# Reading a nanobody interface with Regulator of sigma D, mutant by mutant

The target is Regulator of sigma D, from a hydrothermal vent metagenome. The site is a helical surface that mixes acidic, basic, aromatic and aliphatic side chains.

Target sequence: MTTDITAGTDRRGRSREKLATLVKTRSETLSLYTELVNQRPFEGDEVTNEALQEFCQALIDYAASAHFQLYRLISDKLERRNPVLEVADKVYPQIIHTTDMILRFNDKYDAVDLTNGGNETLSLLDADLSNLGETLAERIQLEDQVIGAMTGQMH

Starting nanobody: QVQLVESGGGSVQPGGSLRLSCVVSGYNIIIRLAGWFRQVPGKGLEWVSGILISKGIPYYADSVKGRFTISQDNAKNTVYLQMNSLKPEDTAMYYCAALIRDLDTGKAYLYWGKGTQVTVSS

The predicted pose of the binder on its target:
């Protein structure tokens, strides 16, 4: 098969660039998650509130970017026999669930002012962050299954 | 139950404009993410544009940046794609897709429309 070196380089370069962006935004989001949870036990102070808002922004940017970059691979009706698409199609319902959970967290907290909240709000945040951590771990595992299929097909 | 209906497709000459609409209907739902995809017969599905409904943040594929604009009217549960400076390579079936949470089940699902044809030719 004759490969147009320019076309092949452009296609592989664009796919690699999009995967690198996904991994970078994911790493940035996880770093901010860690910085936030390290402030436990939570107090309604300005430092925690700023950390929460920075995390919420990174979280939404990650979820949207990951969703659009993986989405086209799962829904290609003409290539459903492709092993990469079969893996992606299998895990995509779970990815959708994790996206919804991430967006629910963001909806709840992206406009919250912790300096004005009571102990119940801080306890809810503590519990919600623990649940979100589990969701993010699941999400990363699902994403890595798709990424692995895209970059390392086995035979 | 949940339905996505695209409209606004048609034939235009190069350089022309079209506005696609995607009306989402359903009981007790919240639209989370919406987007447009396109497909040329015999080729794979291509993502075109997306929007984060809660914040109105738009996203675009490189091939359409500066020419296409995605927007929303939440009161009508409608997502729009304004397509300007159309080129023959924009010819495709355009599909609306949306991630929608069903408030009765608490679960989110991905829904697709049936598509609307866009043809750009001289």
């Amino acid at each position: 098969m004759t490969t147009d070196i320019t076309a092949g380089t452009d296609r592989r370069g664009r796919s690699r660039e999009k995967l690198a962006t996904l991994v970078k935004t994911r790493s940035e989001t996880l770093s901010l998650y860690t910085e936030l949870v390290n402030q436990r036990p939570f107090e309604g102070d300005e430092v925690t509130n700023e950390a929460l808002q920075e995390f919420c922004q990174a979280l939404i940017d990650y979820a949207a970017s990951a969703h659009f970059q993986l989405y086209r691979l799962i829904s290609d009706k003409l290539e459903r026999r492709n092993p990469v698409l079969e893996v992606a199609d299998k895990v995509y319902p779970q990815i959708i669930h994790t996206t919804d959970m991430i967006l629910r967290f963001n909806d709840k907290y992206d406009a919250v002012d912790l300096t004005n909240g009571g102990n119940e709000t801080l306890s809810l945040l503590d519990a919600d962050l623990s649940n979100l951590g589990e969701t993010l771990a699941e999400r990363i595992q699902l994403e890595d299954q798709v990424i692995g299929a895209m970059t390392g097909q086995m035979h | 139950q949940v339905q996505l209906v695209e409209s606004g497709g048609g034939s235009v000459q190069p350089g022309g404009s079209l506005r696609l609409s995607c009306v989402v209907s359903g009981y007790n739902i919240i639209i989370r993410l919406a987007g447009w995809f396109r497909q040329v017969p015999g080729k794979g599905l291509e993502w075109v544009s997306g929007i984060l409904i809660s914040k109105g943040i738009p996203y675009y594929a490189d091939s359409v940046k500066g020419r296409f604009t995605i927007s929303q009217d939440n009161a009508k549960n409608t997502v729009y794609l304004q397509m300007n400076s159309l080129k023959p390579e924009d010819t495709a079936m355009y599909y609306c897709a949306a991630l929608i949470r069903d408030l009765d089940t608490g679960k989110a699902y991905l829904y697709w429309g049936k598509g609307t044809q866009v043809t750009v030719s001289s």

Nothing here is measured in a lab: every structure and outcome is a computed prediction. Numbering runs sequentially along each chain, with no antibody scheme. Mutations are always in the binder, and each mutant is compared with the baseline, the best design so far.

## L99M

Does L99M, in CDR3, gain or lose affinity?

Result: It gains predicted affinity and becomes the baseline. Leucine touches target I96 and T99; methionine keeps these and also reaches H67 and D100. Its longer, flexible chain probably fills the space better.

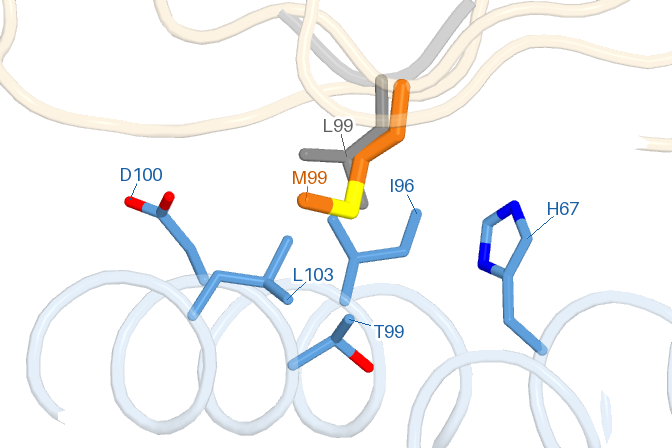
L99M near target H67, I96, T99 and D100, with the old side chain gray, the new one orange and target residues blue. The close-ups each come from a single predicted structure, whose polar contacts are dashed; the text goes by what most predictions agree on, which may be fewer bonds.

## L33F

Should L33F, in CDR1, be avoided?

Result: Yes, predicted binding drops. Leucine lies against target H67, F68 and L103, whereas phenylalanine touches I60 and L103. The binder shifts, and its K55 loses a salt bridge to target D110. The ring may be too bulky here.

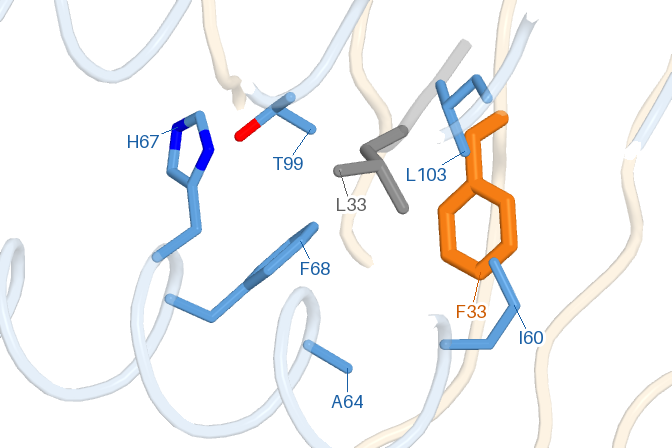
L33F with target I60, H67, F68 and L103.

## R32V

Does R32V, in CDR1, favour binding or disfavour it?

Result: The model strongly disfavours it. Arginine forms salt bridges with target D100 and D107 and rests on L103. Short, uncharged valine only grazes D100 and L103, so the lost charge pairing is the likely cost.

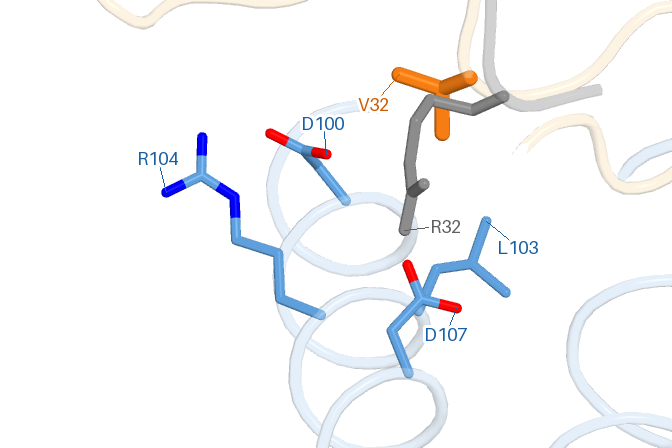
R32V with target D100, L103 and D107.

## R101F

Does affinity rise or fall with R101F, in CDR3?

Result: Predicted affinity falls. Arginine sits against target R104 despite their like charges. Phenylalanine removes that repulsion and touches D100 and R104, but binder G106 loses its backbone hydrogen bond to R104. A positive charge may also suit the nearby acidic D100.

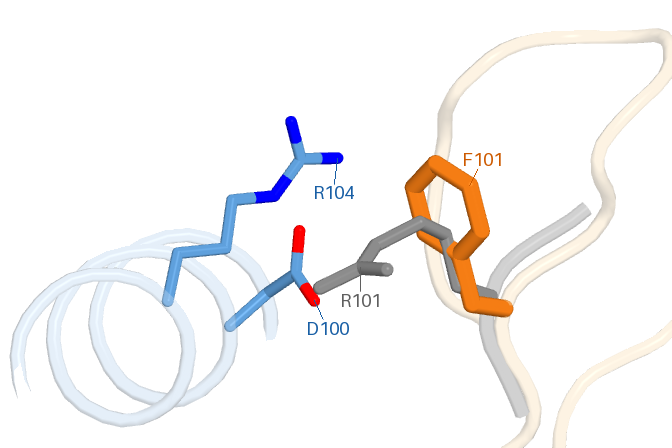
R101F with target D100 and R104.

## L110Q

Is L110Q, in CDR3, one to avoid?

Result: No, it boosts predicted binding and joins the baseline. Leucine contacts target Y71 and Y92, while glutamine in this model touches only Y71. These contacts do not explain the gain.

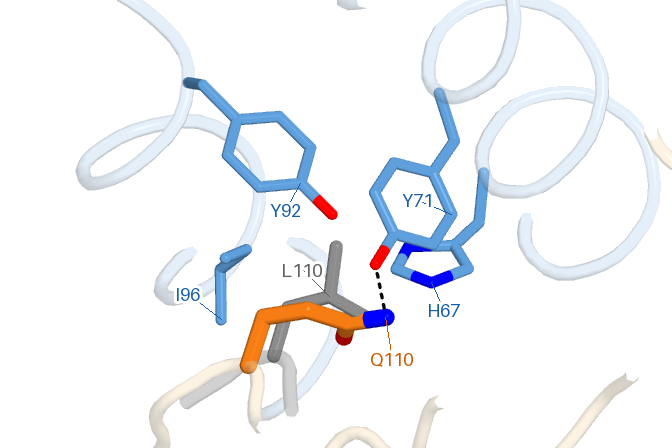
L110Q with target H67, Y71 and Y92.

## Y59F

Does Y59F, in CDR2, help binding or hinder it?

Result: Neither, the prediction suggests, so tyrosine stays. Phenylalanine keeps the contact with target A64 and gives up F68, which binder F37 picks up. The hydroxyl seems dispensable in this baseline.

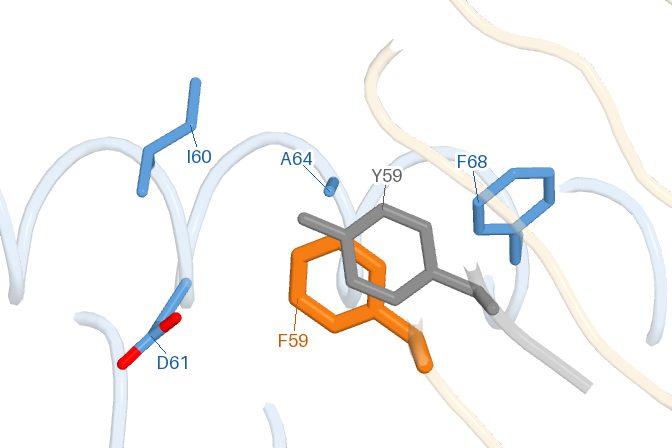
Y59F with target A64 and F68.

## L52V + I57R

Does the CDR2 mutant L52V + I57R gain or lose affinity?

Result: It gains predicted affinity, and both mutations are carried forward. Valine keeps leucine's contact with target I60 but lets go of L103. Where I57 has no lasting contact, arginine lies on I60 and forms a salt bridge with D61. That bridge is a plausible source of the gain, though neither mutation is tested alone.

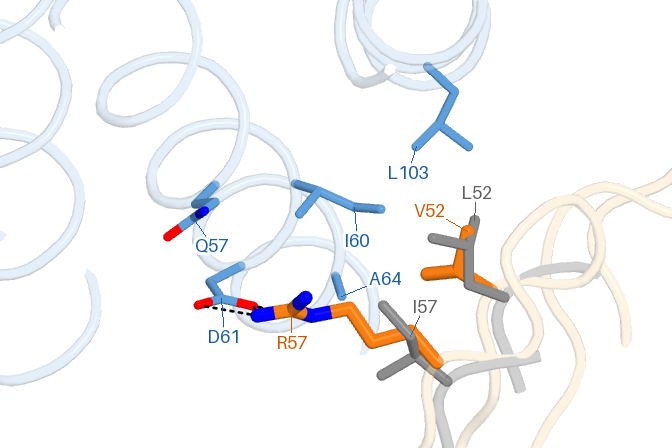
L52V + I57R with target I60, D61 and L103.

## I29V

Should I29V, in CDR1, be avoided?

Result: Not necessarily; it is predicted to be neutral, and the baseline stands. Neither side chain holds a contact with the target, which probably explains why the trim matters little.

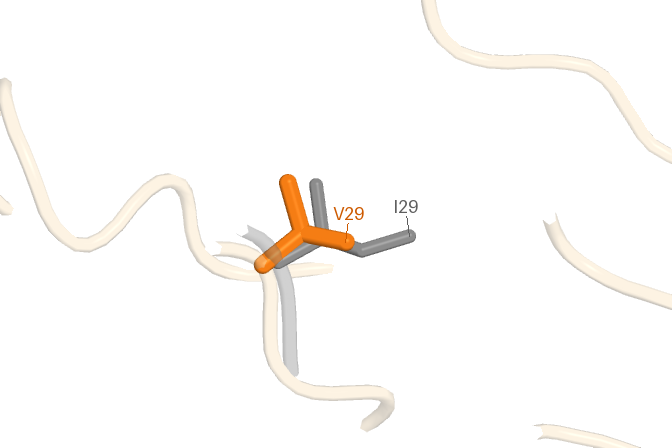
I29V, with no target residue close enough to draw.

## L33Y + S54G

Does L33Y + S54G, spanning CDR1 and CDR2, favour binding or disfavour it?

Result: It strongly disfavours predicted binding. Tyrosine leaves target L103 and spreads over A63, A64, H67 and F68, while glycine loses serine's hydrogen bond to D107. The binder moves, taking its K55 and R57 off target I60. The shift echoes L33F, but either mutation could contribute.

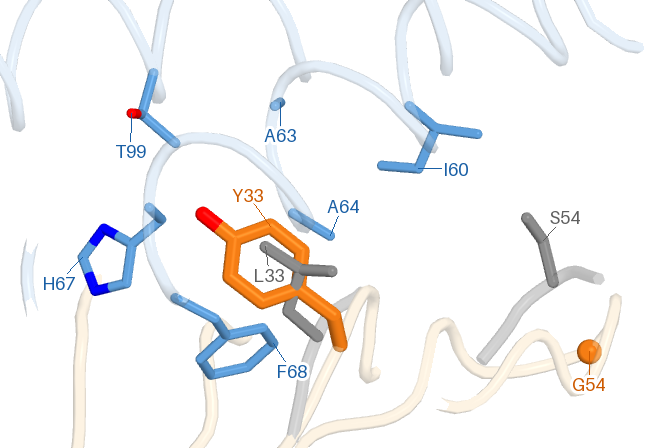
L33Y + S54G with target I60, A63, A64, H67 and F68, the old binder laid onto the new pose.

## K55R

Is affinity gained or lost with K55R, in CDR2?

Result: Neither; predicted affinity is about the same, so lysine stays. Arginine trades contact with target I60 for a hydrogen bond to the D107 backbone. Both residues form a salt bridge with D110, suggesting that either positive side chain serves.

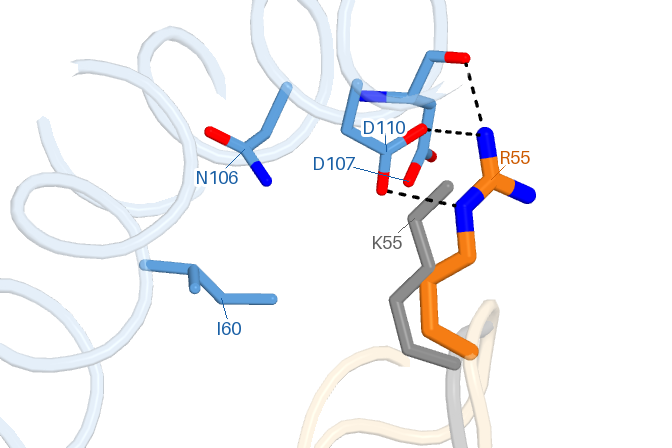
K55R with target I60, D107 and D110.

## R32Y + R101Y

Should R32Y + R101Y be avoided?

Result: Yes, predicted binding drops sharply. In this baseline both arginines pair with target D100, and R32 also with D107. Binder Y32 hydrogen-bonds to target D100, and Y101 to R104, but these neutral bonds apparently cannot replace the salt bridges. Each arginine's share of the loss is unknown.

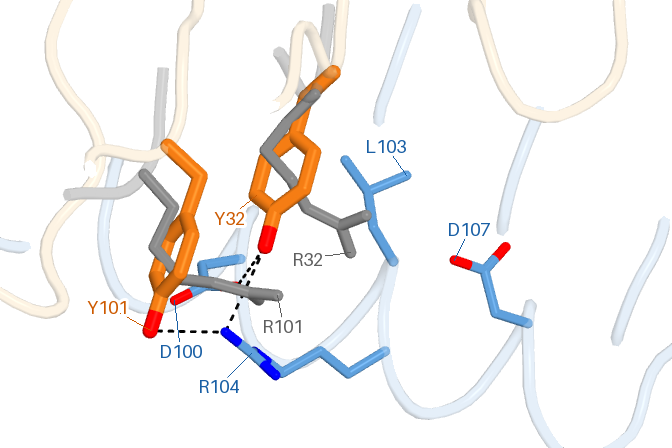
R32Y + R101Y with target D100, L103, R104 and D107.

## Y59S

Does Y59S help binding or hinder it?

Result: It hinders predicted binding. In this baseline, tyrosine hydrogen-bonds to target D61 and rests on D61 and A64. Serine makes no lasting contact. Since phenylalanine is tolerated in an earlier baseline, the ring's reach probably matters more than having a hydroxyl.

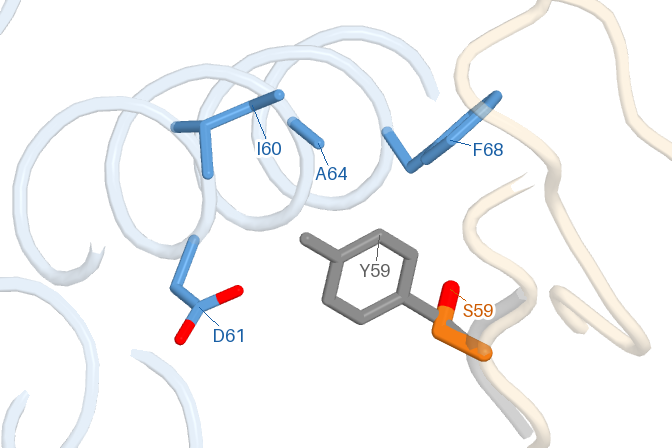
Y59S with target D61 and A64.

## M99K

Does the M99K mutant gain or lose affinity?

Result: It loses a great deal of predicted affinity. Lysine still touches target H67, I96 and T99, but it forms no salt bridge with D100, and binder R101 loses its own. Burying an unpaired charge where methionine fits is probably costly.

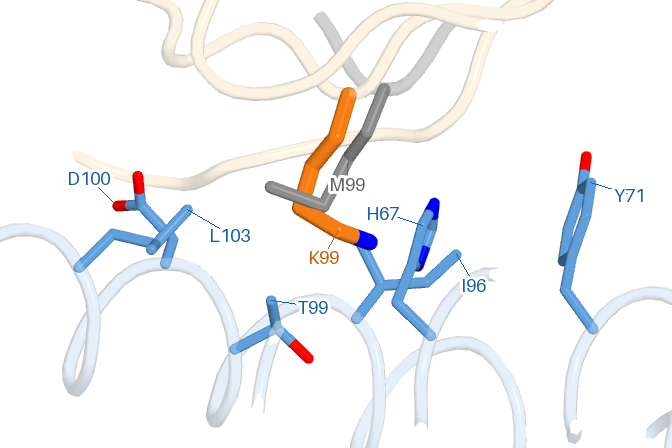
M99K with target H67, I96, T99 and D100.

## R32W + A34S

Is R32W + A34S, in CDR1, one to avoid?

Result: Yes, predicted binding falls steeply. Tryptophan lies against target I60, T99 and L103, without arginine's salt bridges to D100 and D107. Position 34 only brushes target F68 as either residue. R32V makes the missing arginine the likelier cause, though A34S is not tested separately.

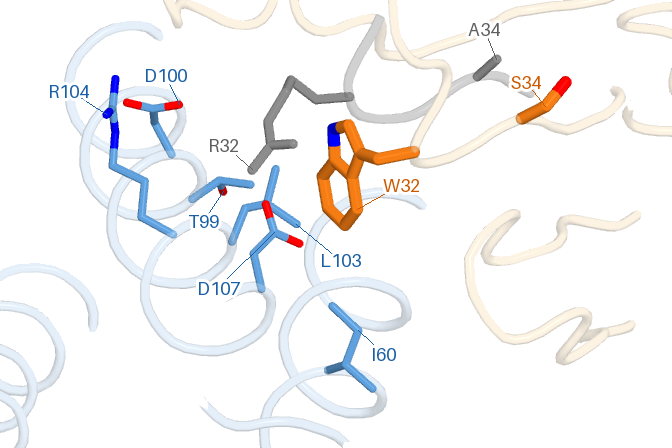
R32W + A34S with target I60, D100, L103 and D107.

## L33P

Does L33P favour binding or disfavour it?

Result: The model strongly disfavours it. Proline keeps leucine's contacts with target H67 and L103 and adds F68, so contacts alone do not account for the loss. Its constrained backbone and missing amide hydrogen may strain the binder.

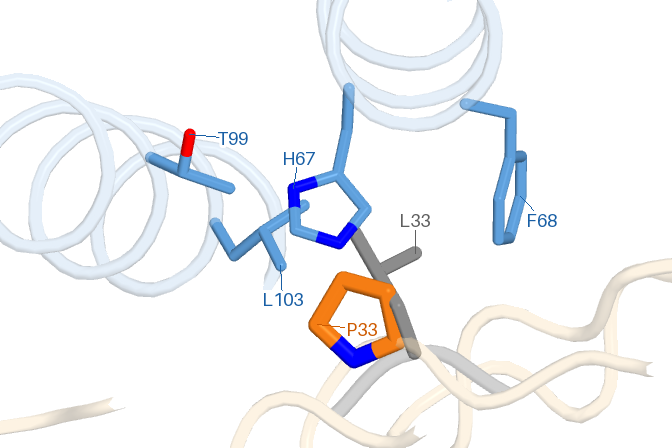
L33P with target H67, F68 and L103.

## Q110M

Does affinity rise or fall with Q110M?

Result: Neither; predicted affinity barely moves, and glutamine stays. In this baseline it hydrogen-bonds to target H67 and Y71 and touches Y71 and Y92. Methionine instead makes nonpolar contact with H67, Y71, Y92 and I96. The extra packing may offset the lost hydrogen bonds.

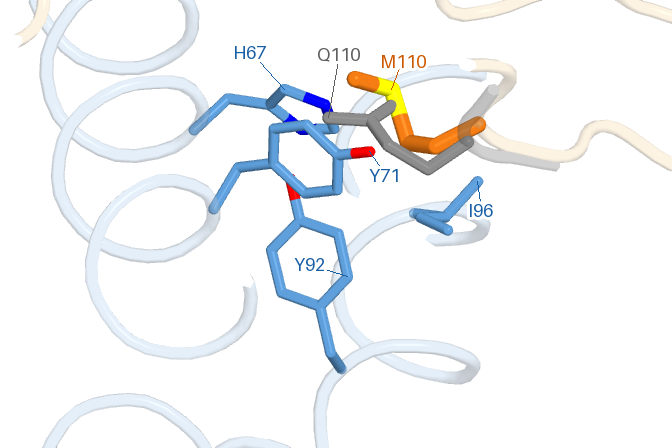
Q110M with target H67, Y71, Y92 and I96.

## K55E + Y59Q

Should K55E + Y59Q be avoided?

Result: Yes, predicted binding drops. Glutamate turns the salt bridge with target D110 into a meeting of like charges. Glutamine hydrogen-bonds to the D61 backbone but loses tyrosine's packing on D61 and A64. Either change could be responsible.

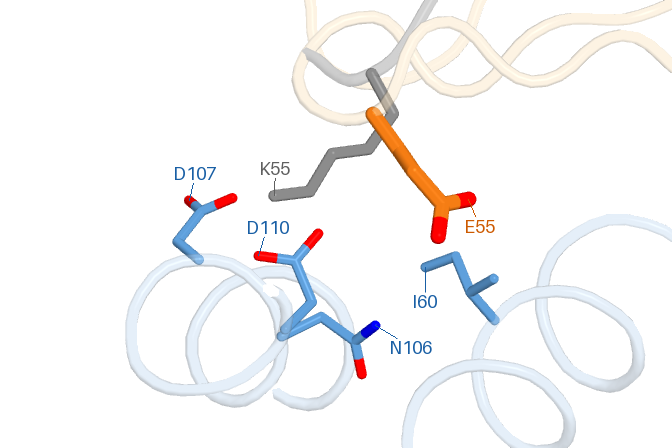
K55E with target I60, D107 and D110.

## The resulting design

The best design carries L52V + I57R + L99M + L110Q. Its interface is modelled with confidence, and its predicted binding is far better than the starting nanobody's.

Final sequence: QVQLVESGGGSVQPGGSLRLSCVVSGYNIIIRLAGWFRQVPGKGLEWVSGIVISKGRPYYADSVKGRFTISQDNAKNTVYLQMNSLKPEDTAMYYCAAMIRDLDTGKAYQYWGKGTQVTVSS

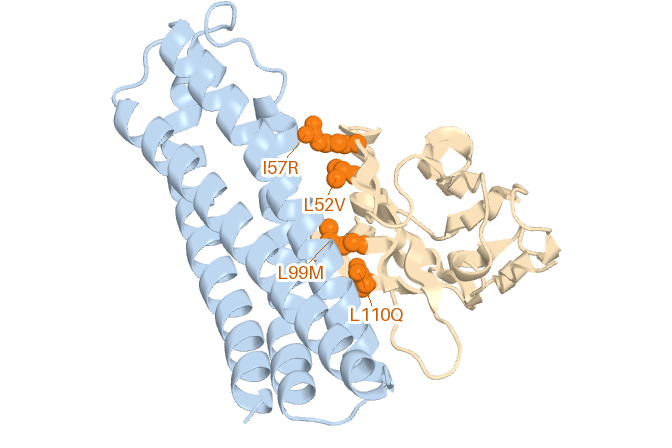
The whole final complex, with the target pale blue, the binder pale orange and side chains that differ from the start as orange spheres.

## What this target wants

The predictions favour positive side chains facing the target's aspartates: binder R32 at D100 and D107, R101 at D100, lysine or arginine at 55 beside D110, and R57 at D61, although R57 is only tested together with V52. Every mutant lacking R32 fares far worse.

Elsewhere they favour a close, uncharged fit: methionine at binder 99 against target H67, I96 and T99, leucine at 33 against H67 and L103, an aromatic ring at 59 over A64, and glutamine or methionine at 110 beside Y71 and Y92. Binder framework residues F37, L45, W47 and W112, never mutated here, cover target F68, Y71, R72 and S75.

The predictions argue against replacing R32 or R101 with neutral residues, aromatics or proline at 33, lysine at 99, serine at 59, and probably an acid at 55.